Substitutions in a minibinder against ribosomal RNA large subunit methyltransferase H

The target was ribosomal RNA large subunit methyltransferase H from Rhodopseudomonas palustris. Its binding site combined helices and neighbouring loops, with charged, polar and nonpolar side chains. All structures and binding effects described here were computed, not measured.

Target sequence: MRVVVIAIGRLKQGPERELAERYRERFDDLGRKLGFRGPEIHEIGESRARDAPTRIAEEAAAIAALIPDKAVLVTLDERGDSLDSAGFARKLGGWRDQSTAQAIFVIGGADGLSPELRRKAKLSVSFGAATWPHQMVRVMLLEQLYRAATILSGHPYHRA

Starting sequence of the 85-residue minibinder: SADPRELELLLEIYRAYLRQALLYARGGRENVRREFPDIPDDELRYVEGYDGAALLRVLEEYARKQFGDAAAELERRLREIAREF

A model of the two together, with the target as the first chain:
């Protein structure tokens, strides 16, 4: 199963980029043994439109252009479900076992995701009640993906 | 097993976010850009929403999940940084 991350905004050189790359590499290495590939990271620049509704619509169109019809779509949204690491691992492993071709994780920009995109999602996930900068959301997602892979393999990284 | 490099990276992130929040409160986006000249416009939109107490709580929760016993050291260092601002 291909794991894809579509993110609004670029992760410039810095501590967030280094953390994100560390977790991406760990998932790639462990995930190959578990029937996963990736994650592949696709960065989309934030819209430069003056008003938030137009920015949200332009970003949604750019995201939609990267999503095939049969992908499992997951949105990262503060209004999403709070899953523990074991619950997230069960979802990821379940999609793999159901022969899902792609699981696509979408991170919105400062204005959030369009209602249309949220309605298309099979799952919406939250990393707690606080609003996070998109850079930290990417770090947290990649860490949770690696943690899920360790749970599925029995690796001692995860401690329930 | 906590990776010492990951701990240092989290401390760097927290310090930068607190500094941006302080600069924004004192002189808006222009004051943030003076010290962070390469900050993208999209990141500046986040700076208005920075809450130092909320950032500390979430980083402490993240540290407890990732670092187990080493989380106490990360939490202590995060709180020391918070006192600098």

At the start, the binder's first helix lay along target Pro15, Leu19 and Arg22, while its third and fourth helices met the region around target Trp132 and Pro133. Each variant was built on the working design, meaning the best binder so far, and compared with it. Substitutions were carried forward only when the variant improved on it.

Glu6Trp with Arg45Trp was expected to weaken binding greatly. Binder Glu6 had rested against target Leu19 and Tyr23, with a hydrogen bond to Tyr23 and a salt bridge to Arg26. Binder Arg45 had paired with target Glu46, near the like charge of target Arg55. The variant could not be placed reliably on the target, so its contacts were unknown, and this pair alone could not show which substitution was responsible.

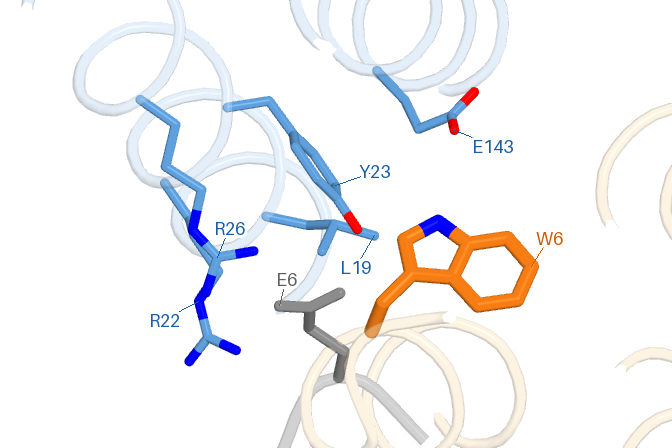
Glu6Trp is shown with the old side chain in gray, the new one in orange, and target residues including Leu19, Tyr23 and Arg26 in blue. These views use one predicted model apiece and draw its polar contacts as dashes; the description keeps to bonds found in a majority of the models.

Summary for Tyr17Trp with Asp42Tyr: a predicted neutral change. In the first helix, Trp17 kept the contact with target Pro133 and reached target Met136, which binder Ile13 no longer touched. In the third helix, Tyr42 removed a negative charge beside target Glu46 and exchanged a hydrogen bond to target His134 for one to the backbone of target Arg10. The gains and losses may have cancelled.

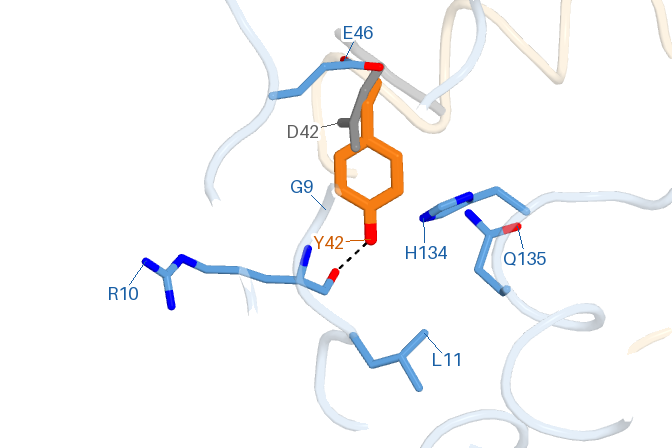
Asp42Tyr is shown with target Gly9, Arg10, Glu46 and His134.

Basically, Tyr46Ile left modelled binding where it was. Binder Tyr46, in the third helix, had hydrogen-bonded to the backbone of target Gly109 and touched Ala110, Trp132, Pro133 and His134. Isoleucine lost that bond but sat against target Thr131, Trp132 and Pro133. This suggested that nonpolar contact with the loop mattered more than the tyrosine hydroxyl.

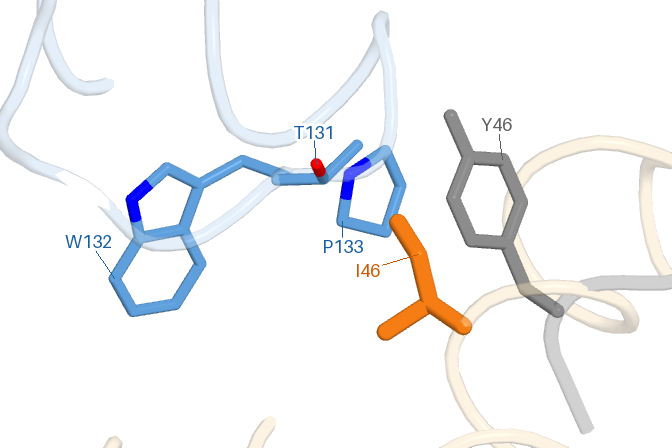
Tyr46Ile is shown with target Thr131, Trp132 and Pro133, with the old binder laid onto the new pose.

Binding-wise, the Ile13Tyr variant was predicted to be severely impaired. Binder Ile13, in the first helix, had fitted among target Pro15, Glu16 and Met136, where two stretches of the target chain meet. With tyrosine, no dependable arrangement of the complex emerged. The long aromatic side chain was probably too large for this space.

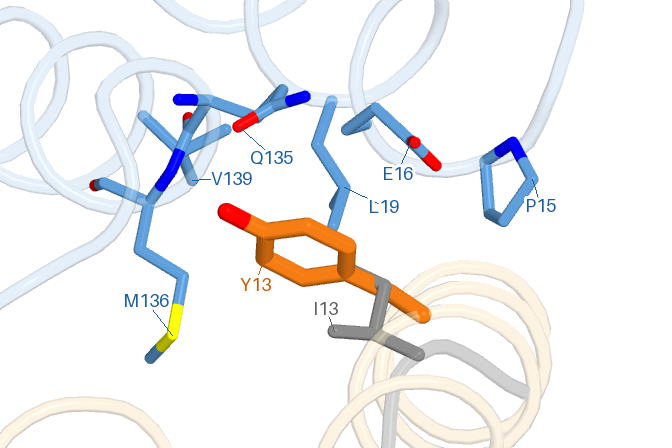
Ile13Tyr is shown with target Pro15, Glu16, Leu19 and Met136.

Glu6Trp alone, compared with the working design, was predicted to reduce affinity for the target sharply. Again the binder's position was uncertain. This substitution was therefore enough to account for the earlier loss, leaving the effect of Arg45Trp unknown. Tryptophan cannot replace the salt bridge to target Arg26, and its bulk may also have fitted poorly beside target Leu19 and Tyr23.

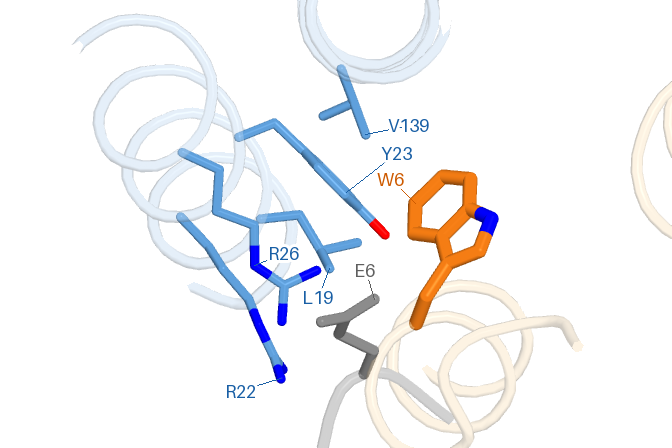
Glu6Trp is shown with target Leu19, Arg22, Tyr23 and Arg26.

Leu9Asn with Val58Trp was expected to weaken binding greatly. Binder Leu9, in the first helix, had covered target Pro15, Glu18 and Leu19, whereas polar asparagine only grazed Leu19 and Arg22. In the fourth helix, Trp58 kept valine's contact with target Trp132, added Phe127 and Met140, and hydrogen-bonded to the Phe127 backbone. Elsewhere, binder Arg5 lost its packing against target Arg22, and binder Asp42 its hydrogen bond to target His134. Losing the leucine's nonpolar surface was a plausible cause, though neither substitution was tested alone.

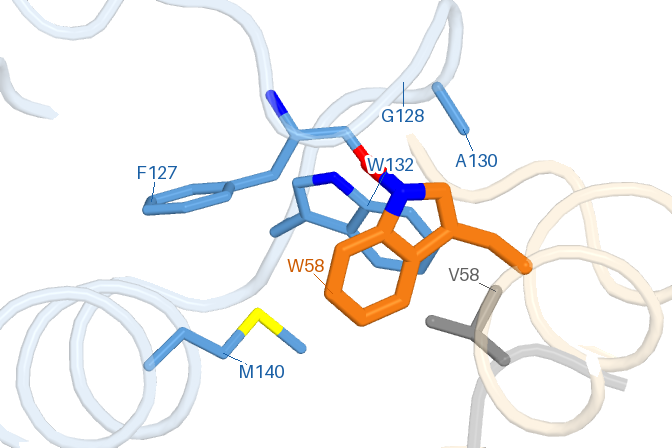
Val58Trp is shown with target Phe127, Trp132 and Met140.

Summary for Glu43His with Lys65Tyr: no clear change in predicted binding. In the third helix, His43 gave up the salt bridge to target Lys12, kept a hydrogen bond to Gln135 and touched Pro133. The backbone of binder Asp38 gained a hydrogen bond to target Lys12, perhaps compensating. In the fourth helix, Tyr65 reached target Ser85, where lysine had made no lasting contact.

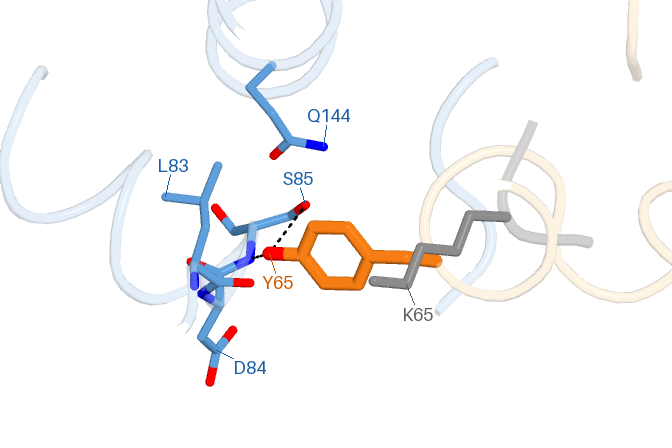
Lys65Tyr is shown with target Leu83, Asp84, Ser85 and Gln144.

Basically, Gly68Pro with Leu74Ile pushed predicted binding upward, and both entered the working design. These positions lay in the fifth helix and made no steady contact with the target before or after. Nearby, binder Phe67 replaced binder Gln66 against target Glu143. Proline restricts the backbone and might have steadied the start of the helix, but the contacts did not explain the gain or assign it to either substitution.

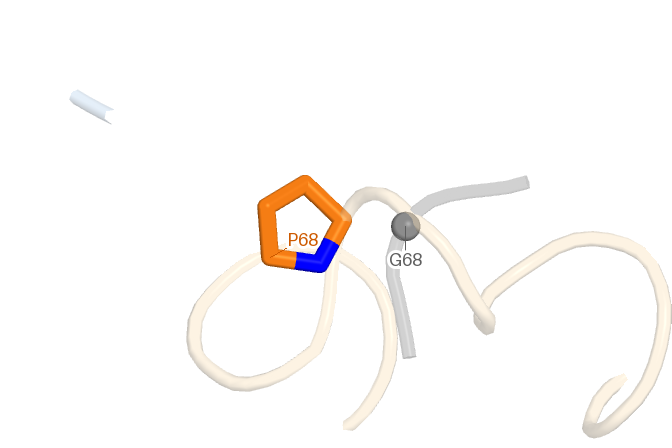
Gly68Pro is shown with no target residue close enough to be drawn.

Binding-wise, the Glu12Trp variant was predicted to be impaired. Both side chains touched target Pro15 from the first helix, so the larger ring found no new partner. Elsewhere, binder Asp42 lost contact with target Ala110 and Pro133, along with its hydrogen bond to the His134 backbone, and binder Arg5 came near the like-charged target Arg22. These shifts may have outweighed the new contacts of binder Tyr17 with target Glu16 and Met136.

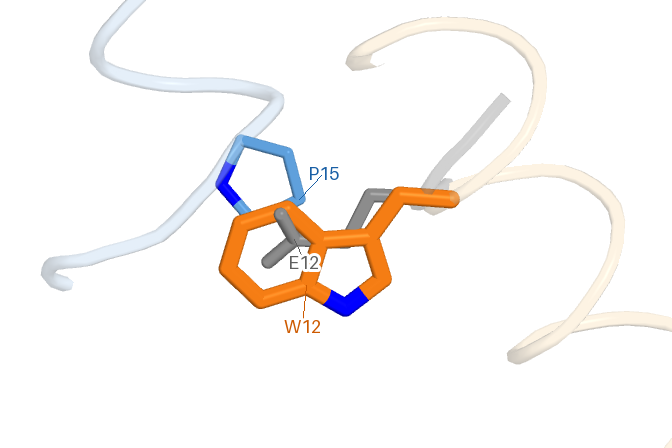
Glu12Trp is shown with target Pro15.

Tyr14Phe, compared with the working design, was predicted to enhance affinity for the target and was kept. Both rings lay against target Met136 from the first helix, and after the substitution binder Tyr62 also reached that methionine. Since only a hydroxyl was removed, the likely explanation was that a fully nonpolar ring suited this patch better. Burying a hydroxyl is costly when it has no hydrogen-bond partner.

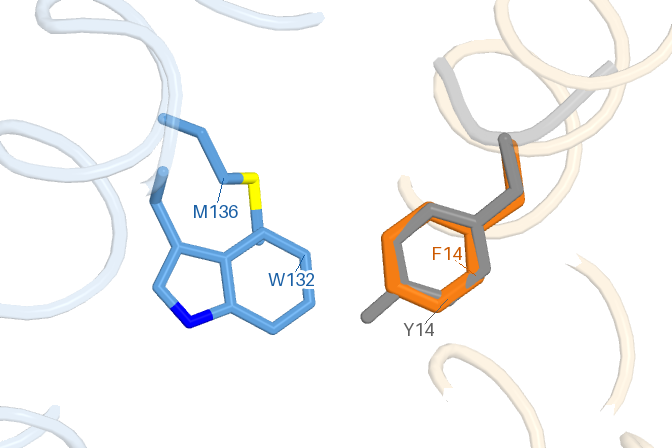
Tyr14Phe is shown with target Trp132 and Met136.

Glu12Asp with Leu59His was expected to leave binding about as it was. Binder Asp12 kept the negative charge and the contact with target Pro15, while His59, in the fourth helix, met target Trp132 as leucine had. Binder Phe14 gained contact with target Trp132 and binder Pro40 with target Gln135, but binder Asp42 lost a hydrogen bond to target His134. Both replacements seemed able to fill the old roles.

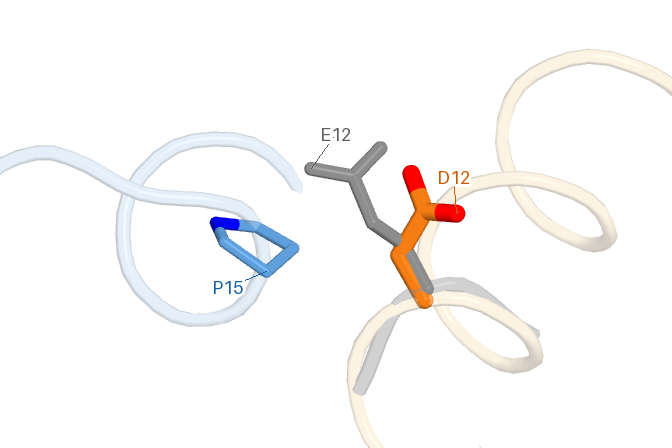
Glu12Asp is shown with target Pro15.

Summary for Lys65His: a neutral change in computed binding. Lysine had only brushed target Ser82, and histidine made no persistent contact, as might be expected at the rim of an interface. A new hydrogen bond from binder Gln66 to target Glu143 brought no evident benefit.

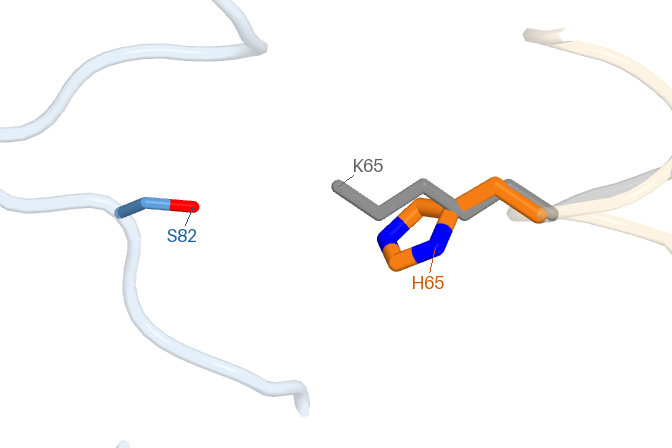
Lys65His is shown with target Ser82.

Basically, Lys65Tyr with Phe67His moved predicted binding neither up nor down. Binder Tyr65 formed hydrogen bonds to target Ser82 and the Leu83 backbone. In the following binder loop, His67 traded phenylalanine's packing against target Glu143 for glancing contacts with Tyr23, Glu143 and Arg147. The effects may have offset each other, or the new bonds may have been worth little in competition with water.

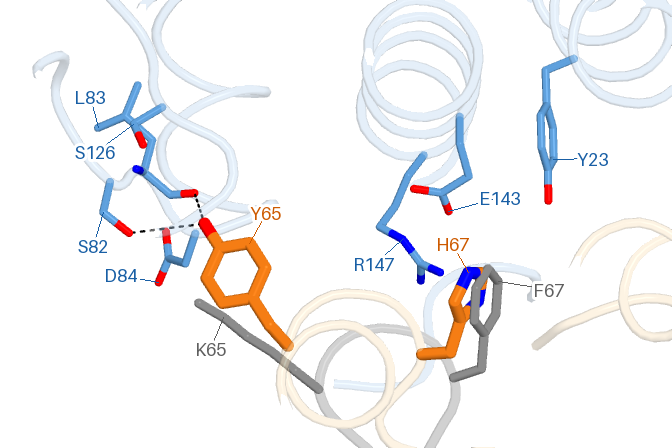
Lys65Tyr and Phe67His are shown with target Tyr23, Ser82, Leu83, Glu143 and Arg147.

Binding-wise, the variant with Glu12Lys and Ile13Leu was modelled as impaired. Binder Lys12 still touched target Pro15, though with the charge reversed. Binder Leu13 kept target Pro15 and Glu16 but lost Met136. Binder Glu6 also lost its packing and salt bridge with target Arg22 while gaining a hydrogen bond to Tyr23. Either the charge reversal or leucine's different branching could have been responsible.

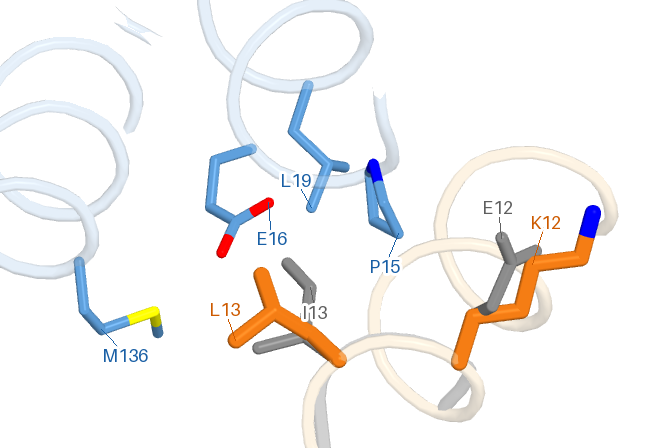
Glu12Lys and Ile13Leu are shown with target Pro15, Glu16, Leu19 and Met136.

Leu10Lys with Tyr50Leu, compared with the working design, was predicted to reduce affinity greatly. Binder Leu10, in the first helix, had lightly touched target Leu19 and Met136. Lysine lay against Leu19 and added a hydrogen bond to target Tyr23 and a salt bridge to Glu143. In a binder loop, Leu50 lost tyrosine's faint contact with target Ala130. Binder Glu6 again exchanged target Arg22 for a hydrogen bond to Tyr23, and binder Asp42 lost one to target His134. Placing a charge in partly nonpolar surroundings may have cost more than its bonds returned, although Tyr50Leu could have contributed.

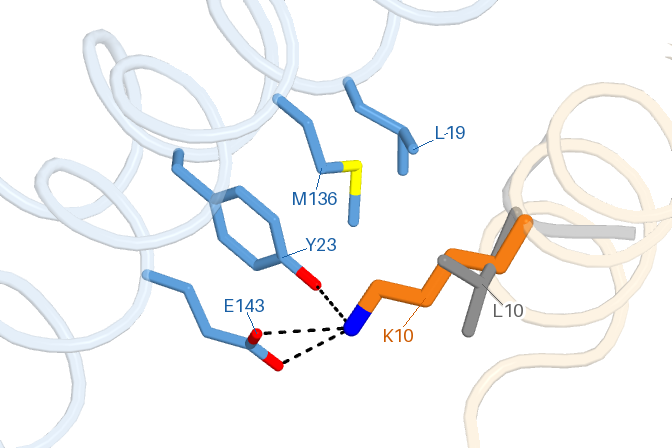
Leu10Lys is shown with target Leu19, Tyr23, Met136 and Glu143.

Ile13Gln with Glu43Ser was expected to weaken binding. Like leucine, glutamine at binder position 13 retained target Pro15 and Glu16 but lost Met136. Binder Ser43 removed a like charge near target Glu16, yet only skimmed Gln135 and the Pro133 that glutamate had rested against. Binder Pro40 gained contact with target Gln135. The result fitted a preference for isoleucine's shape, without isolating it.

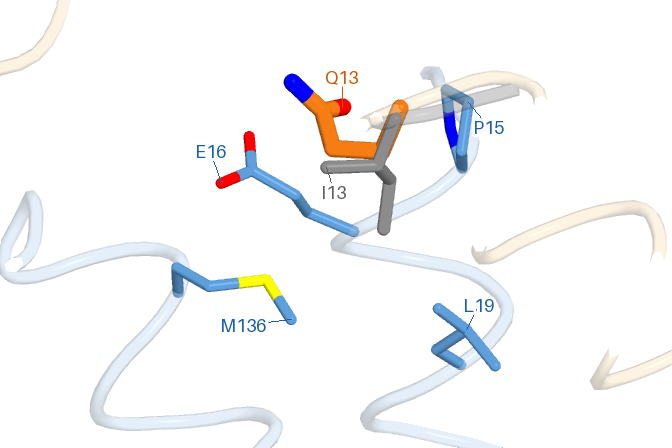
Ile13Gln is shown with target Pro15, Glu16, Leu19 and Met136.

Summary for Asp3Glu with Tyr46Phe: a predicted improvement, and both were carried forward. In the binder's opening loop, Glu3 kept the salt bridges to target Arg22 and Arg26, and its longer side chain also lay along Arg26. Binder Phe46 stayed against target Trp132 and Pro133 but lost Thr131. Better reach to the arginines, removal of a dispensable hydroxyl, or both could have produced the gain.

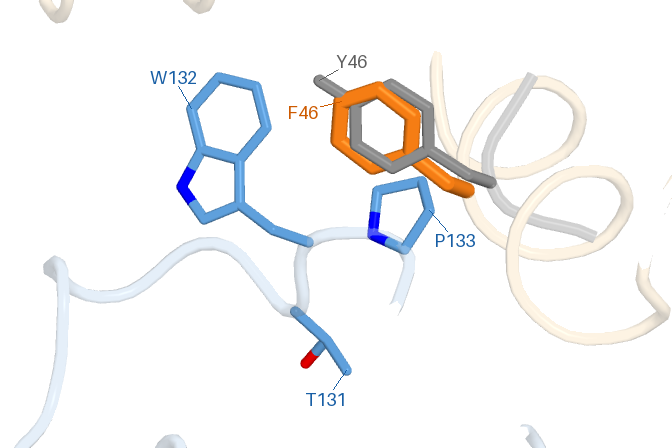
Tyr46Phe is shown with target Thr131, Trp132 and Pro133.

Basically, Tyr17Met with Val58Trp pushed predicted binding downward. Binder Met17 kept target Pro133 and added Met136, while binder Trp58 left target Trp132 for Ala129 and Ala130. Binder Leu10 and Phe46 gained contact with target Leu19 and Thr131, respectively, but binder Asp38 lost its salt bridge to target Lys12. Tryptophan may have been too bulky for valine's place, though it was never tried alone there.

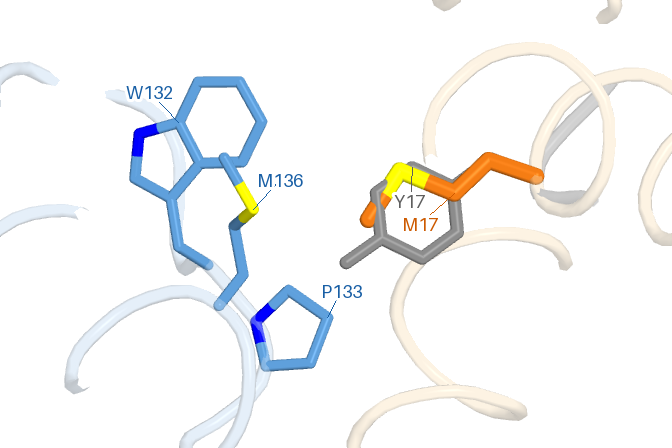
Tyr17Met is shown with target Trp132, Pro133 and Met136.

The best design overall carried Asp3Glu, Tyr14Phe, Tyr46Phe, Gly68Pro and Leu74Ile. It was predicted to bind far better than the start, and its interface was modelled with confidence.

Final sequence: SAEPRELELLLEIFRAYLRQALLYARGGRENVRREFPDIPDDELRFVEGYDGAALLRVLEEYARKQFPDAAAEIERRLREIAREF

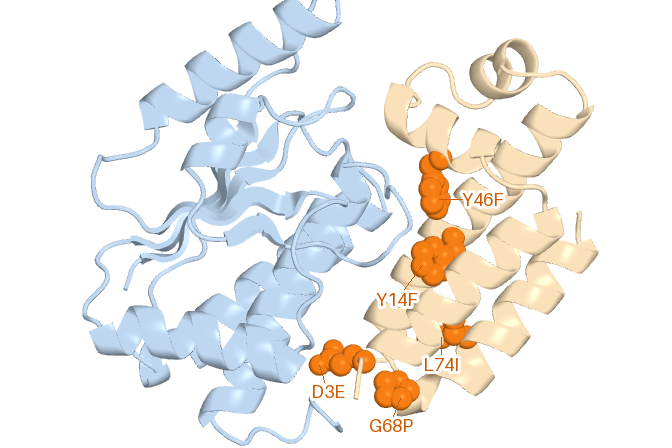
The whole final complex is shown with the target in pale blue, the binder in pale orange, and side chains that differ from the start as orange spheres.

Taken together, the predictions favored acidic side chains at binder positions 3 and 6, facing target Arg22 and Arg26, followed by a closely fitted nonpolar face. Binder Leu9, Ile13 and Phe14 covered the patch formed by target Pro15, Leu19 and Met136, with an acidic residue at binder position 12 alongside. The clearest support, from single substitutions, was for Glu6, Glu12, Ile13 and Phe14. Around target Trp132 and Pro133, the favored design used binder Phe46, Val58, Leu59 and Tyr62, with Asp42 hydrogen-bonding to target His134. Binder position 46 did not need a hydroxyl, position 65 tolerated change without benefit, and Pro68 with Ile74 helped from outside the interface.

The predictions argued against large aromatic side chains at binder positions 6, 12 and 13. Less certainly, because these came in pairs, they disfavored polar residues at 9 and 13, leucine at 13 and 50, lysine at 10 and 12, and tryptophan at 58. They favored small refinements of fit over added bulk or extra polar contacts.